The starting design was a nanobody that sat against a helical stretch and a nearby strand of the bacterial putative septation protein SpoVG. All structures and outcomes described here were computed, and none was tested experimentally.

Target sequence: MEITDVRVRKLTNTGKMRALVSVTLDDAFVVHDIKVIEGEKGLFIAMPSRKASDGIFRDIAHPINTETRNIMQKLILDSYIKSLDEPDDVVTSSKEAEKVEVLV

Starting nanobody, numbered sequentially rather than by an antibody scheme: EVQLVESGGGTVQPGGSLRLSCEVSGTDSGLLSMGWDRQAPGKQRELVATIYFSGDKKYADSVKGRFAISRDKDKNTVYLEMNNLKPEDTAVYYCDVRYYGFGGWNLGRSWGQGTQVTVSS

Binder residues Leu32 in CDR1, Tyr52 and Phe53 in CDR2, and Arg98 and Tyr100 in CDR3 covered the target's helical surface from Lys74 to Asp85. Salt bridges joined binder Asp56, Lys58 and Arg98 to target Lys82, Glu86 and Asp85, respectively. Farther along CDR3, Trp105 and Leu107 reached the target strand at Leu43 and Phe44. Each variant was made from the best design so far, called the template.

## Variant 1: Arg98Tyr

With Arg98Tyr in place, the binder was predicted to underperform the template. The arginine had rested against target Ile81 and paired with Asp85. Tyrosine cannot form that salt bridge, a plausible cost, although the variant could not be placed reliably on the target.

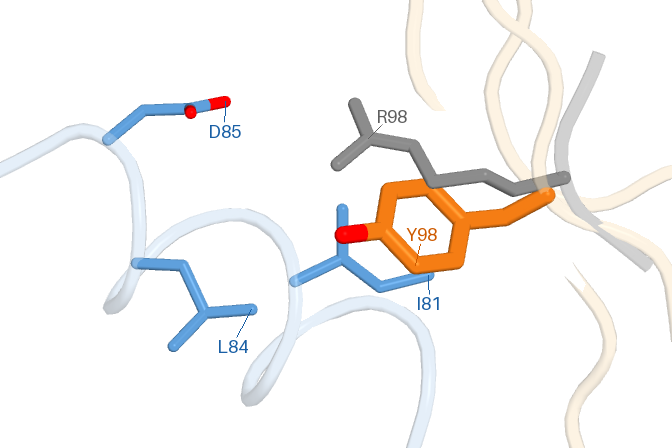
Arg98Tyr, with the old side chain in gray, the new in orange, and target Ile81, Leu84 and Asp85 in blue. The close-ups each come from a single predicted structure, whose polar contacts are dashed; the discussion ignores those that don't recur across predictions.

## Variant 2: Asp56Glu, Arg98Lys and Gly103Tyr

Set against the template, the variant carrying Asp56Glu, Arg98Lys and Gly103Tyr showed inferior computed binding. The first two edits kept their charges but reshaped the partners of target Lys82 and Asp85, while the third enlarged a glycine that had grazed target Gln73. The resulting pose was uncertain, and no single edit could be blamed.

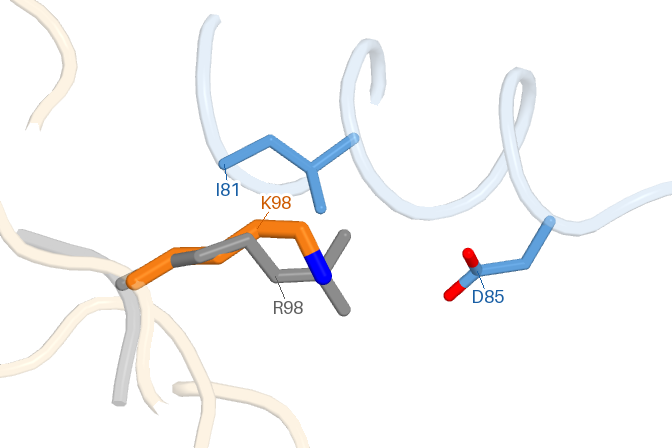
Arg98Lys beside target Ile81 and Asp85.

## Variant 3: Arg98Tyr, Tyr100Phe and Gly108Leu

The predicted effect of Arg98Tyr, Tyr100Phe and Gly108Leu on affinity was beneficial, and all three entered the template. Tyr98 kept contact with target Ile81 but gave up the salt bridge. Phe100 retained target Lys74 and Leu77 and added Gln73, and Leu108 brushed target Lys41 and Gly42, where glycine had made no lasting contact.

Nearby, binder Leu107 gained a backbone-to-backbone hydrogen bond with target Leu43, and binder Trp105 traded target Phe44 for Arg69. Because Arg98Tyr alone had been unfavorable, one or both of its companions probably compensated, perhaps by reseating CDR3.

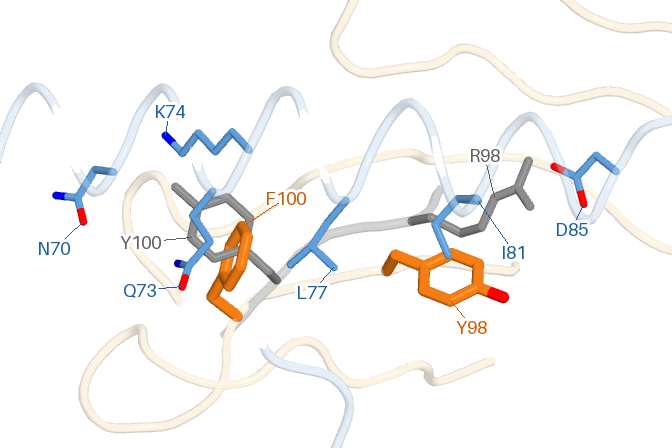
Tyr100Phe and Arg98Tyr with target Asn70, Gln73, Lys74, Leu77, Ile81 and Asp85.

## Variant 4: Phe100Gln

With Phe100Gln, the binder was expected to bind less tightly. The ring had lain against target Gln73, Lys74 and Leu77, and no dependable pose emerged without it. Leucine and the hydrocarbon stem of lysine probably suited an aromatic face better than a flexible amide.

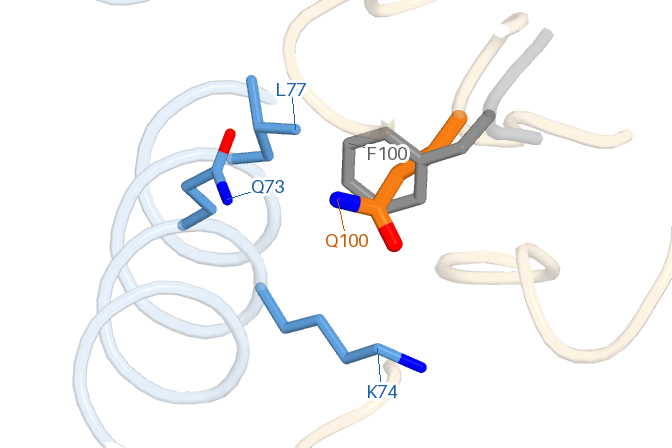
Phe100Gln beside target Gln73, Lys74 and Leu77.

## Variant 5: Trp105Arg

Trp105Arg was expected to improve binding, and it was carried forward. The tryptophan had leaned on target Arg69, and its replacement put a positive charge near that same positive residue. Like charges ordinarily repel, so the contacts did not explain the gain.

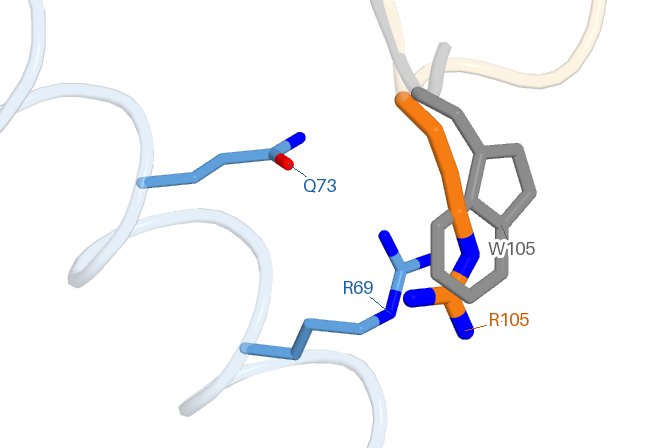
Trp105Arg near target Arg69 and Gln73.

## Variant 6: Phe53Val, Tyr98Gly and Leu107Val

Phe53Val, Tyr98Gly and Leu107Val together gave what was predicted to be a far worse binder. Phe53 had touched target Ile71, Lys74, Leu75 and Asp78, Tyr98 had met target Ile81, and Leu107 had spanned target Leu43, Leu77 and Ile81. Shrinking all three probably removed much of the packing, and the variant found no well-defined position.

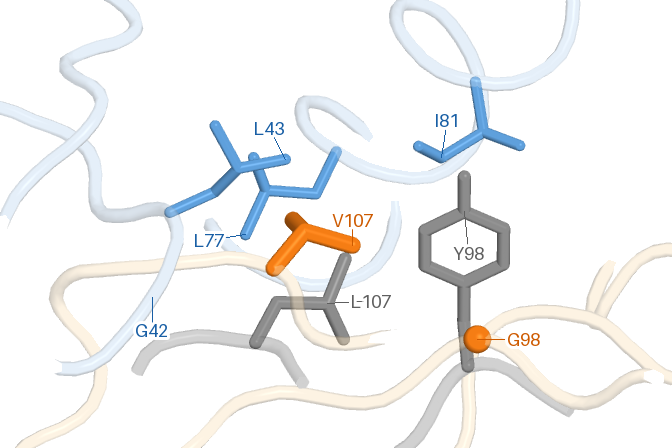
Leu107Val and Tyr98Gly, overlaid on the template's pose, with target Gly42, Leu43, Leu77 and Ile81.

## Variant 7: Leu107Tyr

With Leu107Tyr in place, modelled binding fell far short of the template's. Leucine had linked the target's strand, at Leu43, to its helical residues Leu77 and Ile81. A larger ring with a polar tip may have fitted this nonpolar junction poorly, though the new contacts could not be established.

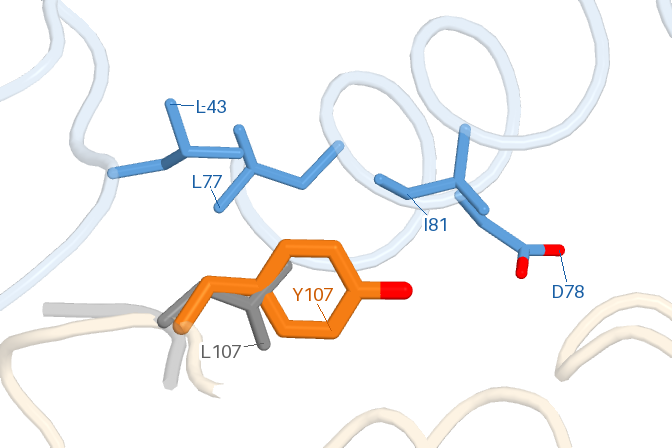
Leu107Tyr among target Leu43, Leu77, Asp78 and Ile81.

## Variant 8: Ser33Trp

Compared with the template, the Ser33Trp variant was greatly inferior in predicted binding. The CDR1 serine had only skimmed target Ile81. Tryptophan pressed against that residue, but the binder shifted and its Tyr52 lost contact with the same isoleucine. The added bulk apparently disturbed existing packing.

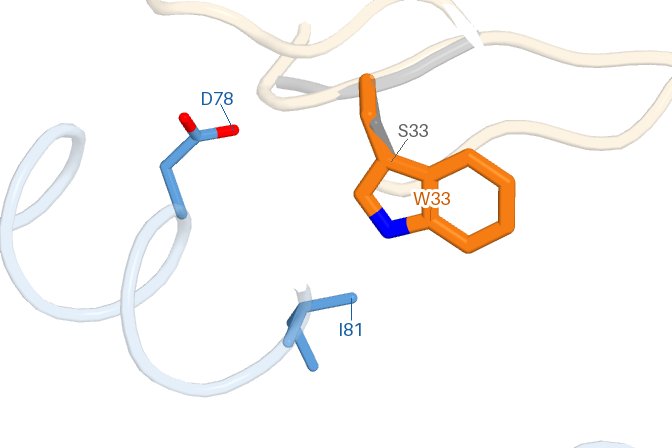
Ser33Trp near target Asp78 and Ile81, with the template overlaid on the new pose.

## Variant 9: Tyr98Phe

The computed effect of Tyr98Phe on affinity was strongly detrimental. Only a hydroxyl was removed, yet the binder's placement became uncertain. Tyrosine's contact had been with target Ile81, which phenylalanine could in principle also reach, so the contacts left this large loss unexplained.

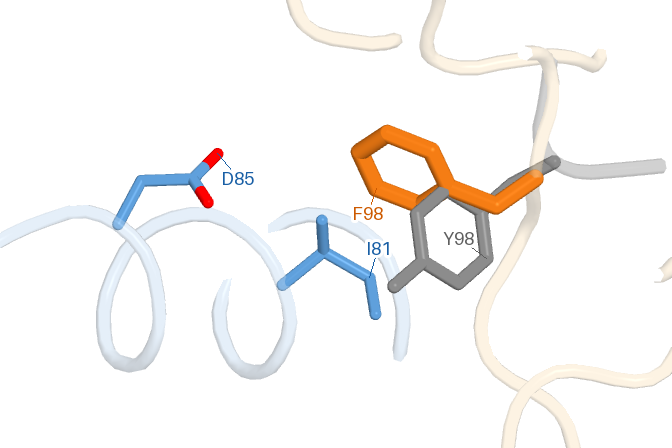
Tyr98Phe, overlaid on the template's pose, beside target Ile81 and Asp85.

## Variant 10: Ser33Asn, Tyr98Leu and Asn106Arg

With Ser33Asn, Tyr98Leu and Asn106Arg, the binder was expected to bind much less tightly. The first two edits altered neighbors of target Ile81, and the third put a positive charge where asparagine had touched target Lys41. Disturbed packing or repulsion might have contributed, but the edits were not separated and the pose was unresolved.

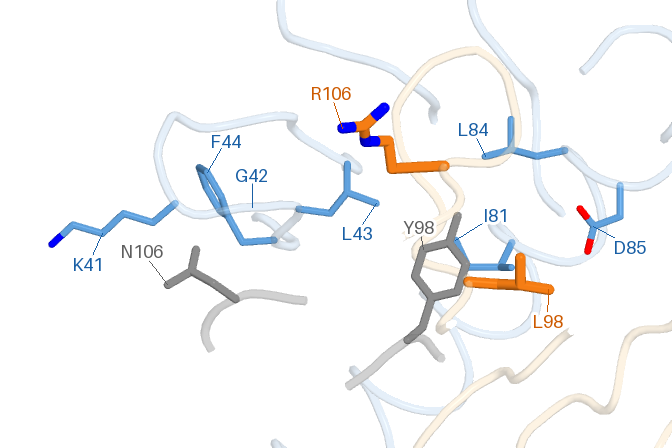
Asn106Arg and Tyr98Leu, overlaid on the template's pose, with target residues including Lys41, Leu43, Ile81 and Asp85.

## Variant 11: Ser54Asn

Ser54Asn was expected to weaken binding severely. The serine's backbone had formed a hydrogen bond to target Asp78. Asparagine has the same backbone, so its larger side chain may have hindered that close approach, although there was no trustworthy pose to confirm this.

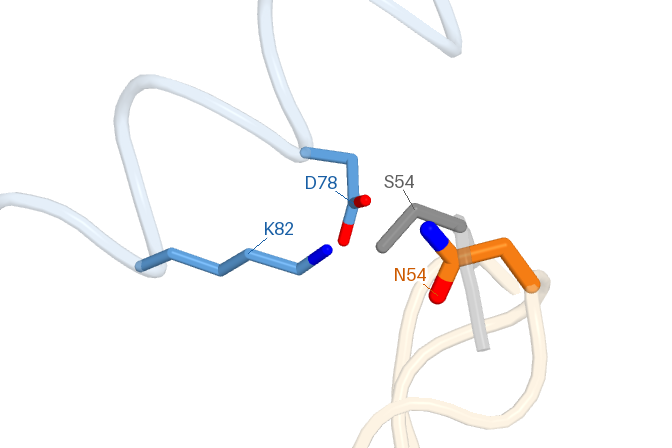
Ser54Asn beside target Asp78 and Lys82.

## Variant 12: Leu107Ile

Leu107Ile yielded a much poorer binder by prediction. Leucine had nestled among target Leu43, Leu77 and Ile81 while bonding to the Leu43 backbone, whereas the isoleucine variant could not be located with confidence. Since the two side chains are equal in size and both nonpolar, shape probably mattered here.

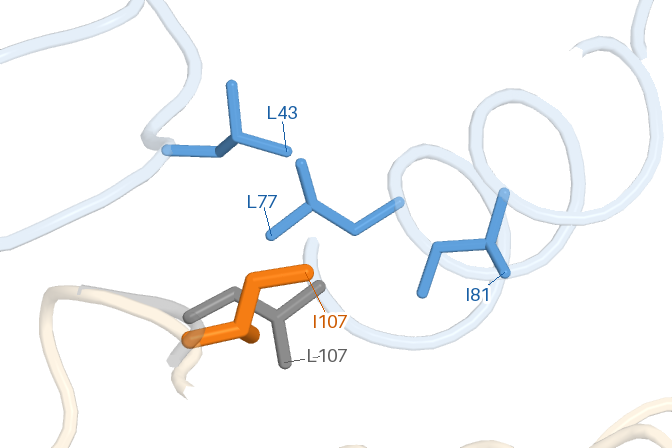
Leu107Ile among target Leu43, Leu77 and Ile81.

## Variant 13: Phe53Pro

With Phe53Pro in place, the binder was predicted to trail the template by a wide margin. Proline removed both the ring that had contacted target Ile71, Lys74, Leu75 and Asp78 and the amide hydrogen needed for a backbone bond to Asp78. Either loss could have accounted for the result, and no clear pose remained.

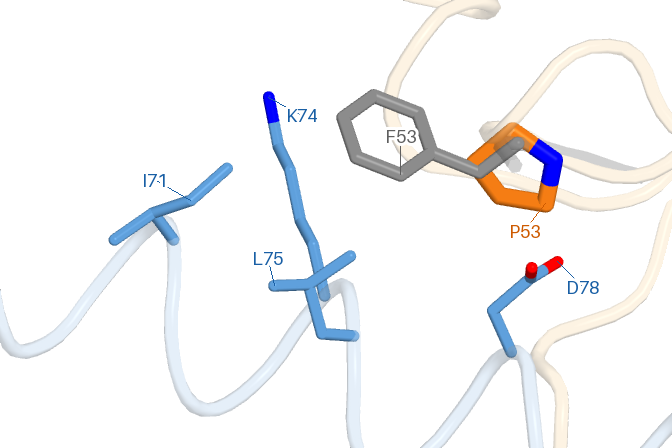
Phe53Pro, overlaid on the template's pose, with target Ile71, Lys74, Leu75 and Asp78.

## Variant 14: Tyr98Arg

Set against the template, the Tyr98Arg variant showed superior computed binding and became the new template. The restored arginine lay against target Ile81 as tyrosine had, without regaining its original salt bridge. Looser attraction to target Asp85 may have helped, but the direct contacts did not account for the gain.

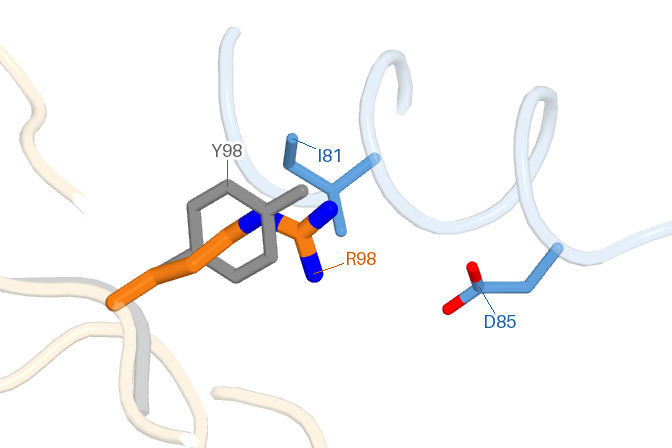
Tyr98Arg beside target Ile81 and Asp85.

## Variant 15: Phe53Tyr

No appreciable effect on affinity was expected from Phe53Tyr, and the template kept its phenylalanine. Tyrosine preserved the contacts with target Lys74, Leu75 and Asp78, including the backbone hydrogen bond, but lost Ile71. Meanwhile, binder Arg98 regained its salt bridge to target Asp85. The site seemed to accept either ring.

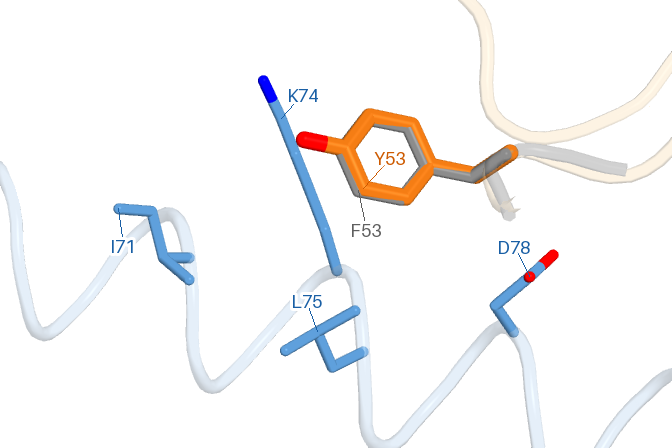
Phe53Tyr with target Ile71, Lys74, Leu75 and Asp78.

## Variant 16: Thr50Asp, Phe53Gly and Leu107Phe

With Thr50Asp, Phe53Gly and Leu107Phe, the binder was expected to bind far less tightly. An acid replaced a threonine at the edge of target Asp85, the ring against target Lys74 and Leu75 disappeared, and a bulkier residue replaced the leucine beside target Leu43 and Leu77. Each was a plausible liability, but the pose was indeterminate and their shares were unknown.

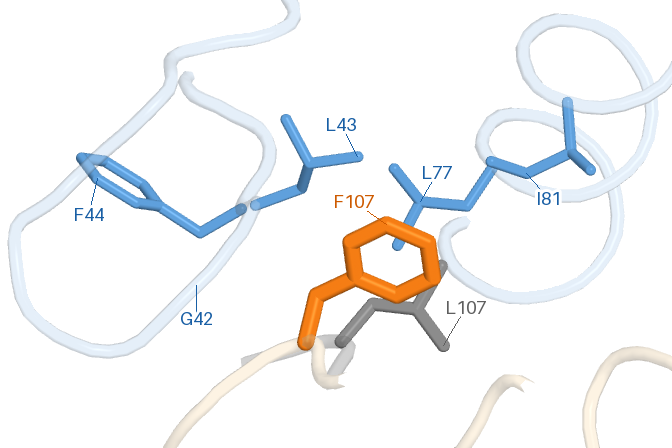
Leu107Phe, overlaid on the template's pose, with target Gly42, Leu43, Phe44, Leu77 and Ile81.

## The resulting design

The best design was variant 14, which differed from the start by Tyr100Phe, Trp105Arg and Gly108Leu. It was predicted to bind far better than the starting nanobody, with moderate confidence in the modelled interface.

Final sequence: EVQLVESGGGTVQPGGSLRLSCEVSGTDSGLLSMGWDRQAPGKQRELVATIYFSGDKKYADSVKGRFAISRDKDKNTVYLEMNNLKPEDTAVYYCDVRYFGFGGRNLLRSWGQGTQVTVSS

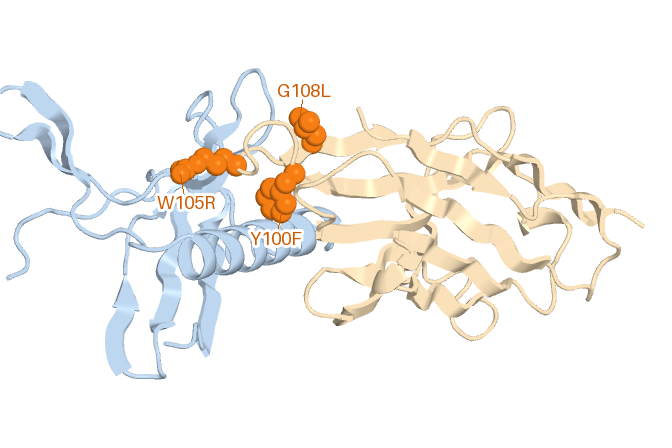
The final complex, with the target in pale blue, the binder in pale orange and side chains that differ from the start as orange spheres.

The predictions favored a binder that covered the target's helical face while holding its strand. On the binder, this meant phenylalanine or tyrosine at 53, phenylalanine over glutamine at 100, and leucine at 107, bonded through its backbone to target Leu43. Polar contacts completed the site, with the small binder residue Ser54 against target Asp78, binder Tyr52 against target Asp85, and binder Asp56 against target Lys82. Arginine was preferred at binder positions 98 and 105, for reasons the contacts did not settle.

The predictions disfavored tryptophan at binder position 33, proline at 53, asparagine at 54, phenylalanine at 98, and tyrosine or isoleucine at 107. Several of these were conservative edits, which suggested that this surface discriminated by side-chain shape as well as by chemical class.